# Mutating an antibody against a DjlA domain protein

The target is the co-chaperone DjlA N-terminal domain-containing protein from Bacteroidota.

Target sequence: MYTNVVNNQDQALCHLFFHCCLEDNQFTEAEMDNLSGKLVTLGLQPKVHIKDELISYRSYKPSITSENEKAYLAWLIQLIRPVNELALYSYCVELCISDPTLDAREASFLSLLAEILDIRPDIAMIIEKLMAQRKTVELQKVF

Starting antibody Fv, numbered sequentially along each chain: VH: EVQLVESGGGLVQPGGSLRLSCAASEFTISDYIMSWVRQAPGKGLEWVSVIISTGVTNYADSVKGRFTISRDSSKNTLYLQMNSLRAEDTAVYYCARNLQPGAYEYWGQGTLVTVSS VL: DIQMTQPPSPLFASVGDRVTITCRASQSIYDWLAWYQQKPGKAPKLLIYKADTLHSGVPSRFSGSGSETEFTLTISSLQPDDFATYYCQQDNDFPFTFGQGTKVEIK

Computed backbone of the complex, before any changes:
């Protein structure tokens, strides 16, 4: 049960980012290093043991279903207590995209997250488009 | 004005059960994070349980598996079902509306639970 | 669990004194710290949340400061109504934990 292992703001943010990255439960060492770098930039590395938190996430991830995902995300968000919700959403979109497109599961997850964060659908769509375009430039090296 | 009124406290033997109620007025209980906090006689404050607006709950380790927080939106009432009571559960029990997950902005008057042989 | 430590009780003071009460967390809680006032037979009353934000209706003589692990509640000029027990409480980590309380008594 995720309420037993995710108990503070730092864990909740870390687990939210895991949830963005590990939708298919695959995670390369390079992807872990990239995620760790983002957590360091946000000041989280000394406050969480990332490898232990990943073990914890994997222990409960199979119990997260389409029926309970909204409640799970609400648990995380109430711990994070975001004041910069658009920025948080943009980090999540960036982590979800491995290419410039979103699959149906990623789109569903991001829709639930935007709802919980009280982000207007038109603003959420602009953020998704912005992040997808930035990813396209990264991969193709063309504007 | 926001009001919270607890009831259901009393004397109970170890191993017994009680159900505490907290009637809320001037706000809809299911729109807020609600908590139970207790205070043993002459002692400090201890968080017991929380329910967030989506219905997700959490508990202190000392009560986990024995206590259940719930709410009834039609009666605008928060509940704490306490089972397998122990002497160390003796306390005044407060319900509270959270400003944040742990910051308690409105409190009831409290209801005393005494667990004694 | 995060342990919250307050100075031993009681703290003796006179009306008009500047009173400071400290609170130390066993690990960083950022600024997720609240202060409560409690009088005998009454429920606690929220004074300050997020370390330094005064709750609505609380007199301006109360203030909070600190971050990470060290926090202070200050009463700039103690009034007769301020003789009470003061608790700090962290809301960074479940379980949310309180200090043991600091009772402010008349000198």
């Amino acid at each position: 049960m995720y309420t037993n292992v995710v108990n503070n703001q730092d864990q909740a943010l870390c687990h939210l980012f895991f949830h963005c990255c590990l939708e298919d439960n695959q995670f390369t060492e390079a992807e872990m290093d990239n995620l760790s770098g983002k957590l360091v930039t946000l000041g989280l590395q000394p406050k969480v043991h990332i490898k232990d938190e990943l073990i914890s996430y994997r222990s409960y991830k199979p119990s997260i279903t389409s029926e309970n995902e909204k409640a799970y995300l609400a648990w995380l968000i109430q711990l994070i207590r975001p004041v910069n919700e658009l920025a948080l959403y943009s980090y999540c979109v960036e982590l979800c995209i491995s290419d410039p497109t979103l699959d149906a599961r990623e789109a569903s997850f991001l829709s639930l997250l935007a709802e919980i964060l009280d982000i207007r659908p038109d603003i959420a769509m602009i953020i998704e488009k912005l992040m997808a375009q930035r990813k396209t430039v990264e991969l193709q090296k063309v504007f | 004005e926001v009001q919270l009124v607890e009831s259901g406290g009393g004397l109970v033997q170890p191993g017994g059960s009680l159900r505490l109620s907290c009637a809320a007025s001037e706000f809809t209980i299911s729109d807020y994070i609600m908590s139970w906090v207790r205070q043993a006689p002459g002692k400090g404050l201890e968080w017991v349980s929380v329910i967030i607006s989506t219905g997700v709950t959490n508990y202190a380790d000392s009560v986990k598996g024995r206590f259940t927080i719930s709410r009834d939106s039609s009666k605008n009432t928060l509940y704490l079902q306490m089972n397998s009571l122990r002497a160390e559960d003796t306390a005044v029990y407060y319900c509270a509306r959270n400003l944040q997950p742990g910051a308690y902005e409105y409190w009831g008057q409290g209801t005393l639970v005494t667990v004694s042989s | 669990d995060i342990q919250m430590t307050q100075p031993p009780s009681p703290l003796f003071a006179s009306v008009g004194d500047r009173v400071t009460i400290t609170c130390r967390a066993s690990q960083s809680i950022y600024d997720w710290l609240a202060w409560y006032q409690q009088k005998p037979g009454k429920a606690p009353k929220l004074l300050i949340y997020k370390a330094d934000t005064l709750h609505s209706g609380v007199p301006s003589r109360f203030s909070g400061s600190g971050s990470e692990t060290e926090f202070t509640l200050t009463i700039s000029s103690l009034q007769p109504d301020d003789f009470a027990t003061y608790y700090c409480q962290q809301d960074n980590d479940f379980p949310f934990t309180f200090g043991q309380g600091t009772k402010v008594e008349i000198k």

All structures and effects on binding described here are computer predictions, not measurements.

## Step 1: What do light-chain D93Y and F94R do together?

Predicted binding is much weaker. In the starting CDR-L3 loop, Asp93 hydrogen-bonds to target Asn8. Phe94 makes a backbone-to-backbone hydrogen bond with target Asn7 and rests against Asn7, Trp75 and Leu79. The mutant has no reliable modelled pose. A charged arginine probably suits that largely hydrophobic patch poorly, though the tyrosine could share the blame. The starting antibody remains the working design.

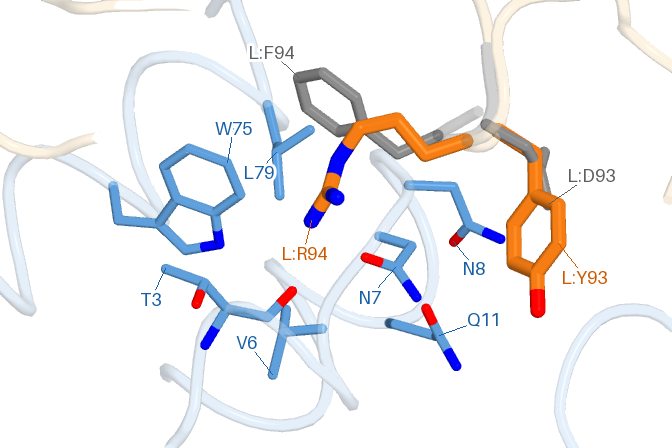
Light-chain D93Y and F94R, overlaid on the earlier pose near target Asn7, Asn8, Trp75 and Leu79, with old side chains gray, new ones orange and target residues blue. These views use one predicted model apiece and draw its polar contacts as dashes; the text counts only contacts that most of the models share.

## Step 2: What about light-chain F94E alone?

This mutation is predicted to be strongly deleterious, and it is dropped. Glutamate puts a negative charge where an aromatic ring lay against target Trp75 and Leu79, and the antibody can no longer be placed with confidence. Designs with either charge here fare badly, which suggests that the patch needs a nonpolar partner.

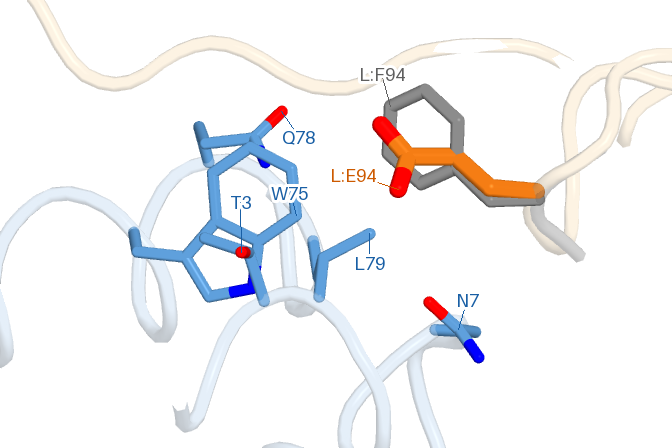
Light-chain F94E, overlaid on the earlier pose beside target Asn7, Trp75 and Leu79.

## Step 3: How does heavy-chain P101A fare?

Predicted binding is far weaker, so proline stays. Pro101 sits in CDR-H3 against target Arg81, while the alanine version yields no dependable pose. Alanine offers less surface and frees a backbone that proline holds rigid, and either change might matter.

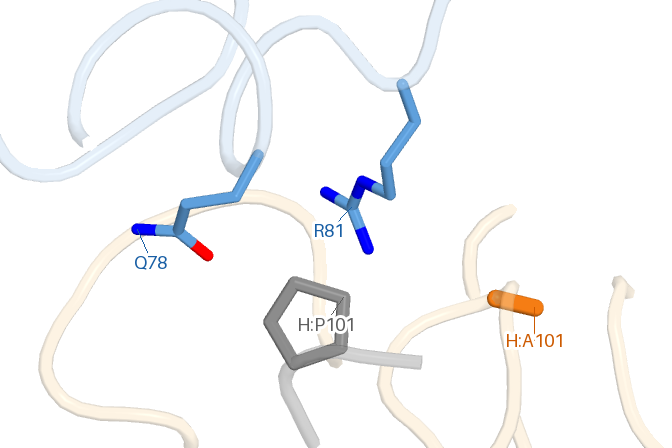
Heavy-chain P101A, overlaid on the earlier pose with target Gln78 and Arg81.

## Step 4: What happens with heavy-chain I52G and V56G?

The pair gives weaker predicted binding and is set aside. Both CDR-H2 residues lean on a target helix, Ile52 on Ala74, Trp75 and Gln78, and Val56 on Ala71 and Trp75. The mutant's own contacts are uncertain. Glycines remove both branched side chains and may also loosen the loop, but the cost cannot be divided between the two positions.

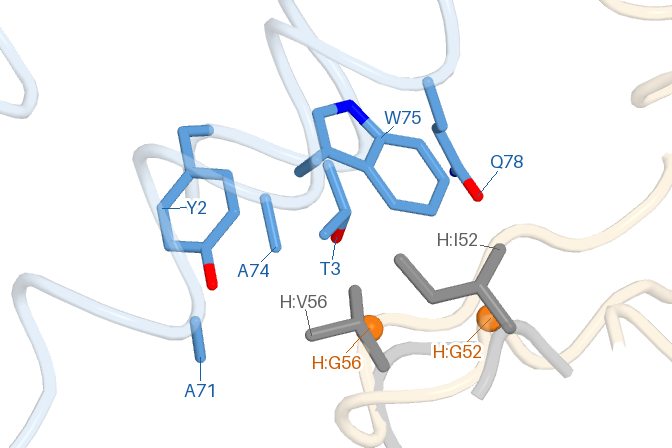
Heavy-chain I52G and V56G, with target Ala71, Ala74, Trp75 and Gln78.

## Step 5: What is the effect of light-chain Y30D and W32Q?

Together they are predicted to be highly deleterious, and neither is kept. In CDR-L1, Tyr30 touches and hydrogen-bonds to target Asp10 and Lys47, while Trp32 bonds to Gln9 and lies against Arg81. No convincing complex emerges for the mutant. Losing two broad aromatic surfaces is one plausible cause, and placing an aspartate near target Asp10 is another.

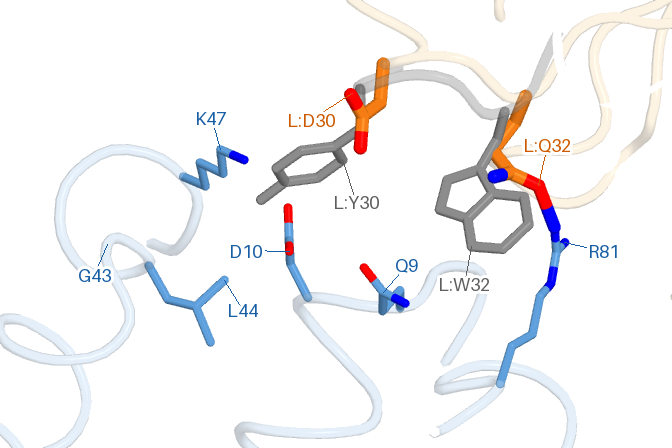
Light-chain Y30D and W32Q, near target Gln9, Asp10, Lys47 and Arg81.

## Step 6: Where does light-chain N92I lead?

It leads to much weaker predicted binding, so the working design is unchanged. Asn92 in CDR-L3 only grazes target Asn7, Asn8, Gln9 and Arg81, yet isoleucine leaves the whole pose in doubt. Such slight contacts do not explain the loss. A branched hydrophobic residue may disturb the loop or fit badly among these polar neighbors.

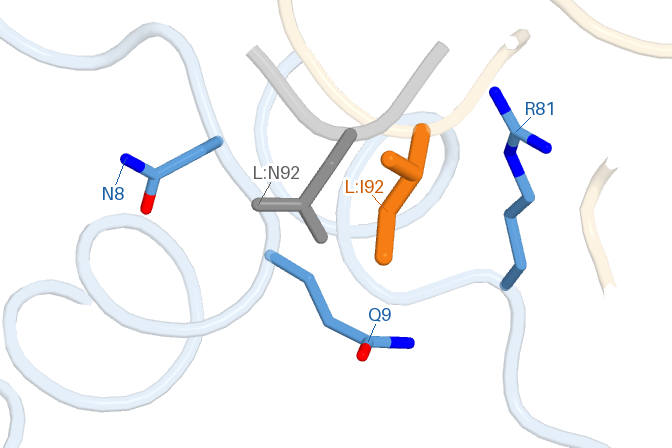
Light-chain N92I, with target Asn8, Gln9 and Arg81.

## Step 7: What comes of light-chain D91F and D93S?

Predicted binding is stronger, and both CDR-L3 mutations enter the working design. Phe91 gives up aspartate's salt bridge with target Arg81 but keeps the backbone hydrogen bond to it. Ser93 still hydrogen-bonds to target Asn8, with less packing.

The contacts alone do not account for the gain. Stripping water from two carboxylates may cost more than their interactions repay, though neither mutation can be credited separately.

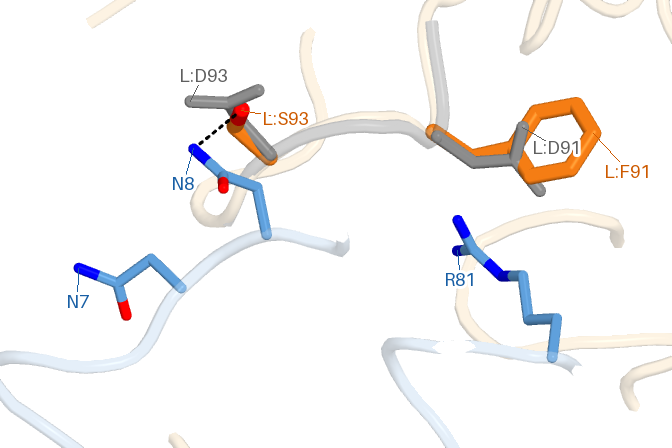
Light-chain D91F and D93S, beside target Asn7, Asn8 and Arg81.

## Step 8: How does heavy-chain P101I compare?

Predicted binding is much stronger, and Ile101 is carried forward. It preserves the backbone hydrogen bond that proline now makes to target Arg81 and adds packing against Trp75 and Gln78, although heavy-chain Ile52 loses touch with Gln78. Set beside the alanine result, this suggests that a nonpolar side chain reaching the target helix matters more than proline's rigidity.

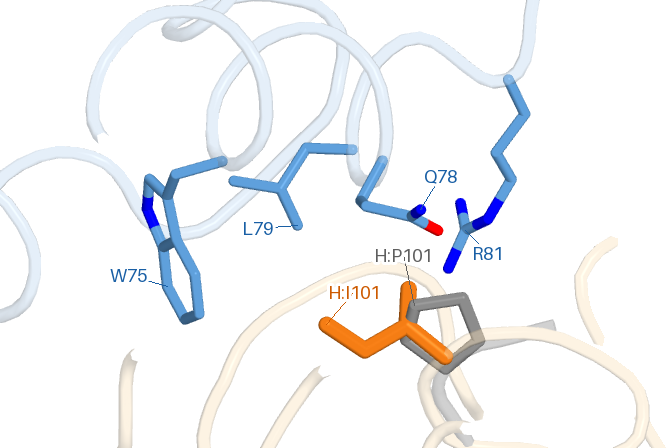
Heavy-chain P101I, with target Trp75, Gln78, Leu79 and Arg81.

## Step 9: What does light-chain S93H change?

The mutation is predicted to be deleterious, so serine stays. Histidine retains the hydrogen bond to target Asn8 and adds contact with Asn7 and Asn8. The extra packing does not pay off, perhaps because a ring is harder to accommodate beside this target loop than a small hydroxyl.

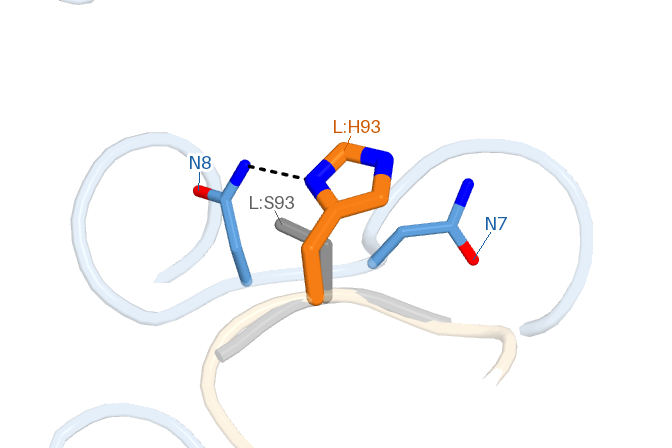
Light-chain S93H, next to target Asn7 and Asn8.

## Step 10: How does the design respond to light-chain N92D?

The change is predicted to be neutral and is not adopted. Aspartate skims the same target residues as asparagine, although light-chain Trp32 loses its hydrogen bond to target Gln9. Unlike isoleucine, aspartate preserves asparagine's shape and polarity, which may be what this position requires.

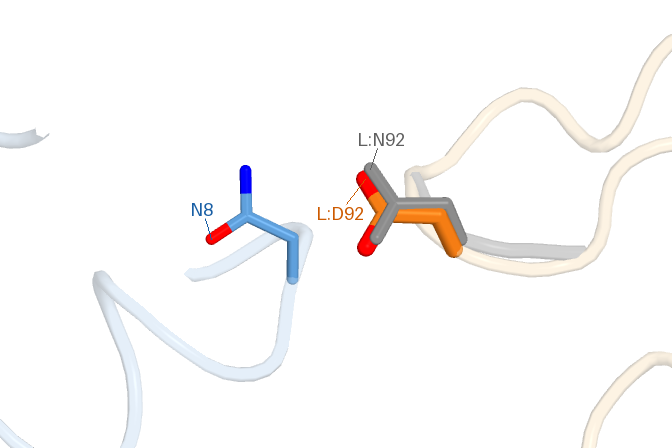
Light-chain N92D, near target Asn8.

## Step 11: What follows from light-chain Y30G?

Predicted binding is about the same, and the working design keeps tyrosine. Glycine makes no lasting contact, giving up the hydrogen bond to target Asp10 and the packing on Asp10 and Lys47. Elsewhere, light-chain Trp32 loses its bond to target Gln9, while heavy-chain Ile101 reaches target Leu79. Tyr30 apparently contributes less than its contacts imply, or the rest of the interface compensates.

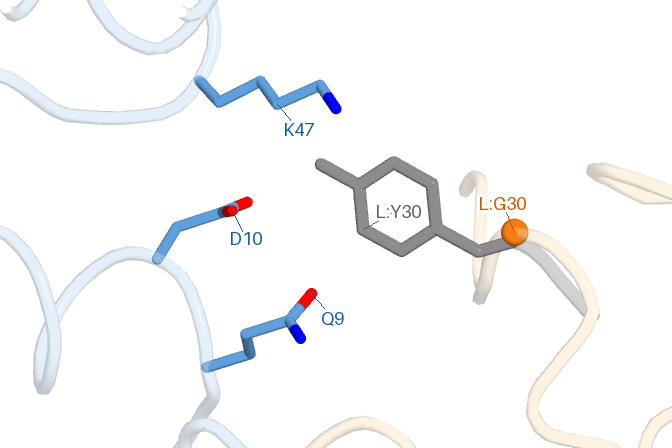
Light-chain Y30G, with target Gln9, Asp10 and Lys47.

## Step 12: And what of light-chain Y30R?

This too is predicted to be neutral, so Tyr30 remains. Arginine replaces tyrosine's contacts with a salt bridge to target Asp10, a hydrogen bond to the backbone of Gly43 and packing against Gln45. With glycine, arginine and tyrosine performing alike, position 30 looks peripheral.

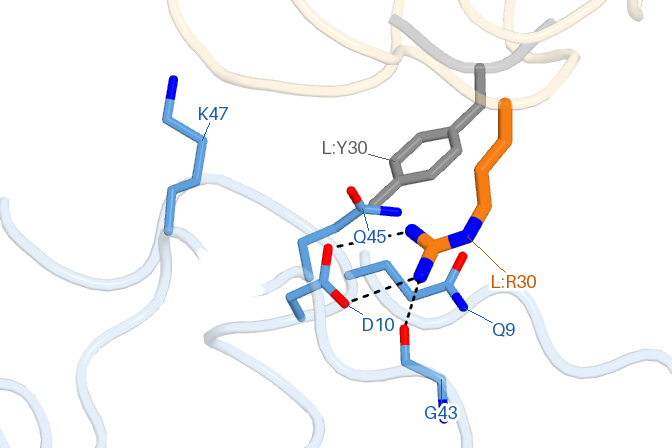
Light-chain Y30R, among target Asp10, Gly43, Gln45 and Lys47.

## Step 13: How do heavy-chain I101Y and light-chain Y30N combine?

The combination makes predicted binding far weaker and is discarded. Tyr101 keeps the backbone bond to target Arg81, but lies against that residue instead of Trp75 and Gln78. Asn30 has no stable contact, and light-chain Trp32 loses its bond to target Gln9. New CDR-H2 contacts with target Thr3, Ala74 and Gln78 do not make up the difference. Since position 30 tolerates other changes, Tyr101 is the likelier cause, although this step does not isolate it.

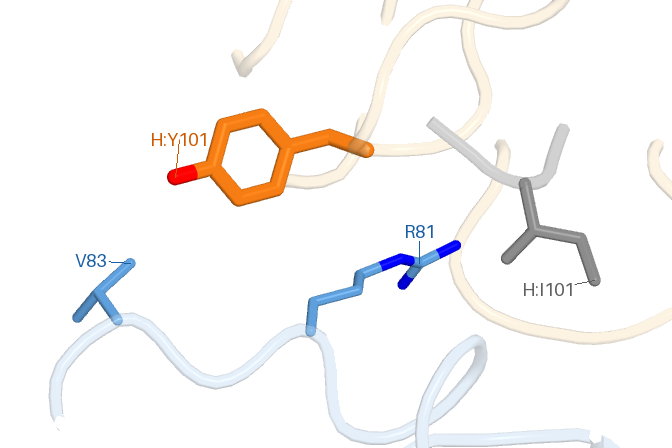
Heavy-chain I101Y, with the old binder overlaid on the new pose near target Arg81 and Val83.

## Step 14: What does heavy-chain T54V do?

It is predicted to be beneficial, and Val54 joins the working design. Threonine at this CDR-H2 position touches target Ala71. Valine covers both Ala71 and Ala74, and heavy-chain Ile52 also gains contact with Ala74. Swapping a hydroxyl for a methyl barely changes size, but probably better matches two alanine side chains that cannot hydrogen-bond.

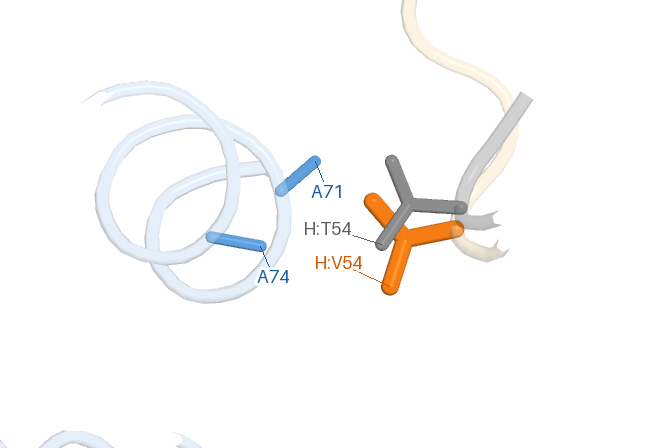
Heavy-chain T54V, beside target Ala71 and Ala74.

## Step 15: What about heavy-chain V54L with light-chain S93Y?

Predicted binding is weaker, and neither mutation is retained. Leu54 adds target Lys70 to valine's contacts, while Tyr93 rests on target Asn8 without serine's hydrogen bond. The heavy chain also picks up contacts with target Tyr2 and Gln78, and light-chain Tyr30 moves off Gln9. Bulk at position 93 is a plausible cause, as with histidine, but the leucine's own effect is unknown.

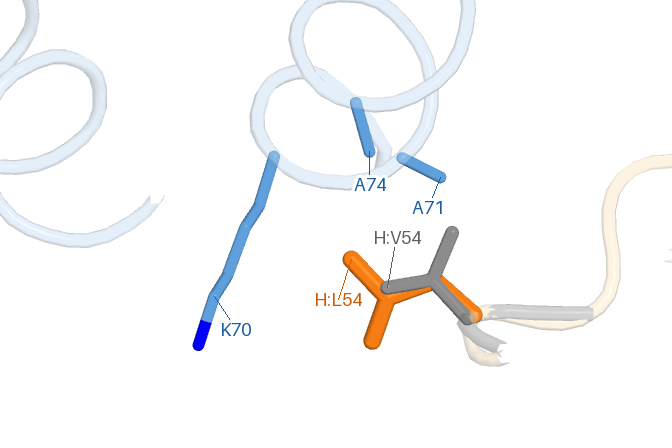
Heavy-chain V54L, with target Lys70, Ala71 and Ala74.

## Step 16: How does light-chain S93L fare?

Leucine is predicted to be strongly deleterious, so Ser93 is kept. It presses against target Asn7 and Asn8, but its side chain cannot form serine's hydrogen bond. Heavy-chain Ile33 and Ile101 gain contact with target Gln78, while light-chain Tyr30 loses Gln9. A bulky nonpolar group seems a poor match for two asparagines.

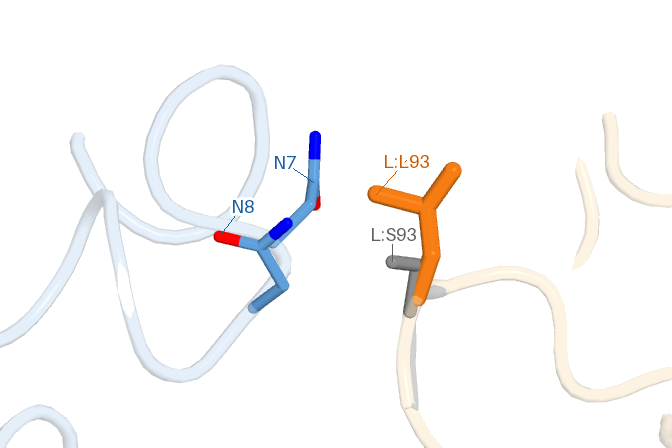
Light-chain S93L, next to target Asn7 and Asn8.

## What does this target want from a binder?

The best design carries light-chain D91F and D93S with heavy-chain P101I and T54V. Its predicted binding is much stronger than that of the starting antibody, and its interface is modelled with confidence.

Final sequences: VH: EVQLVESGGGLVQPGGSLRLSCAASEFTISDYIMSWVRQAPGKGLEWVSVIISVGVTNYADSVKGRFTISRDSSKNTLYLQMNSLRAEDTAVYYCARNLQIGAYEYWGQGTLVTVSS VL: DIQMTQPPSPLFASVGDRVTITCRASQSIYDWLAWYQQKPGKAPKLLIYKADTLHSGVPSRFSGSGSETEFTLTISSLQPDDFATYYCQQFNSFPFTFGQGTKVEIK

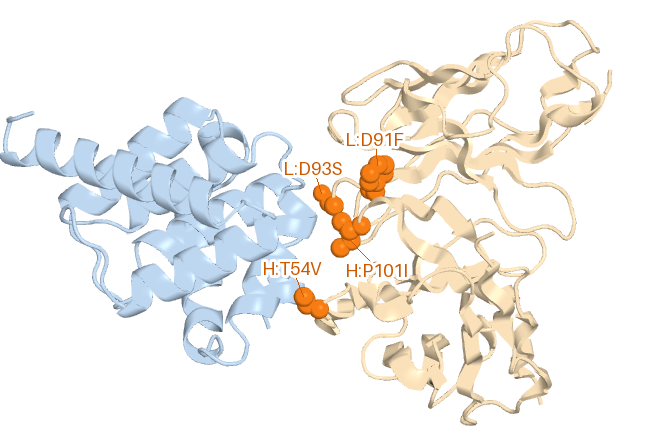
The whole final complex, with the target pale blue, the antibody pale orange and the side chains that differ from the start as orange spheres.

The predictions favor hydrophobic cover over the target helix that bears Ala71, Ala74, Trp75 and Leu79. Heavy-chain Ile52, Val54, Val56 and Ile101 supply branched aliphatic side chains, and light-chain Phe94 adds an aromatic ring. Designs that trim these to glycine or alanine, or put a charge at light-chain 94, have weaker predicted binding, as does the one with tyrosine at heavy-chain 101.

Target Arg81 is held by backbone hydrogen bonds from heavy-chain Ile101 and light-chain Phe91, and flanked by heavy-chain Gln100 and light-chain Trp32. A salt bridge from light-chain 91 appears unnecessary.

Beside target Asn7 and Asn8, the predictions favor compact polar residues: serine at light-chain 93, and asparagine or aspartate at 92. Light-chain 30 has more freedom, accepting glycine or arginine, but bulky or hydrophobic side chains at 92 and 93 are best avoided, even when they add contacts.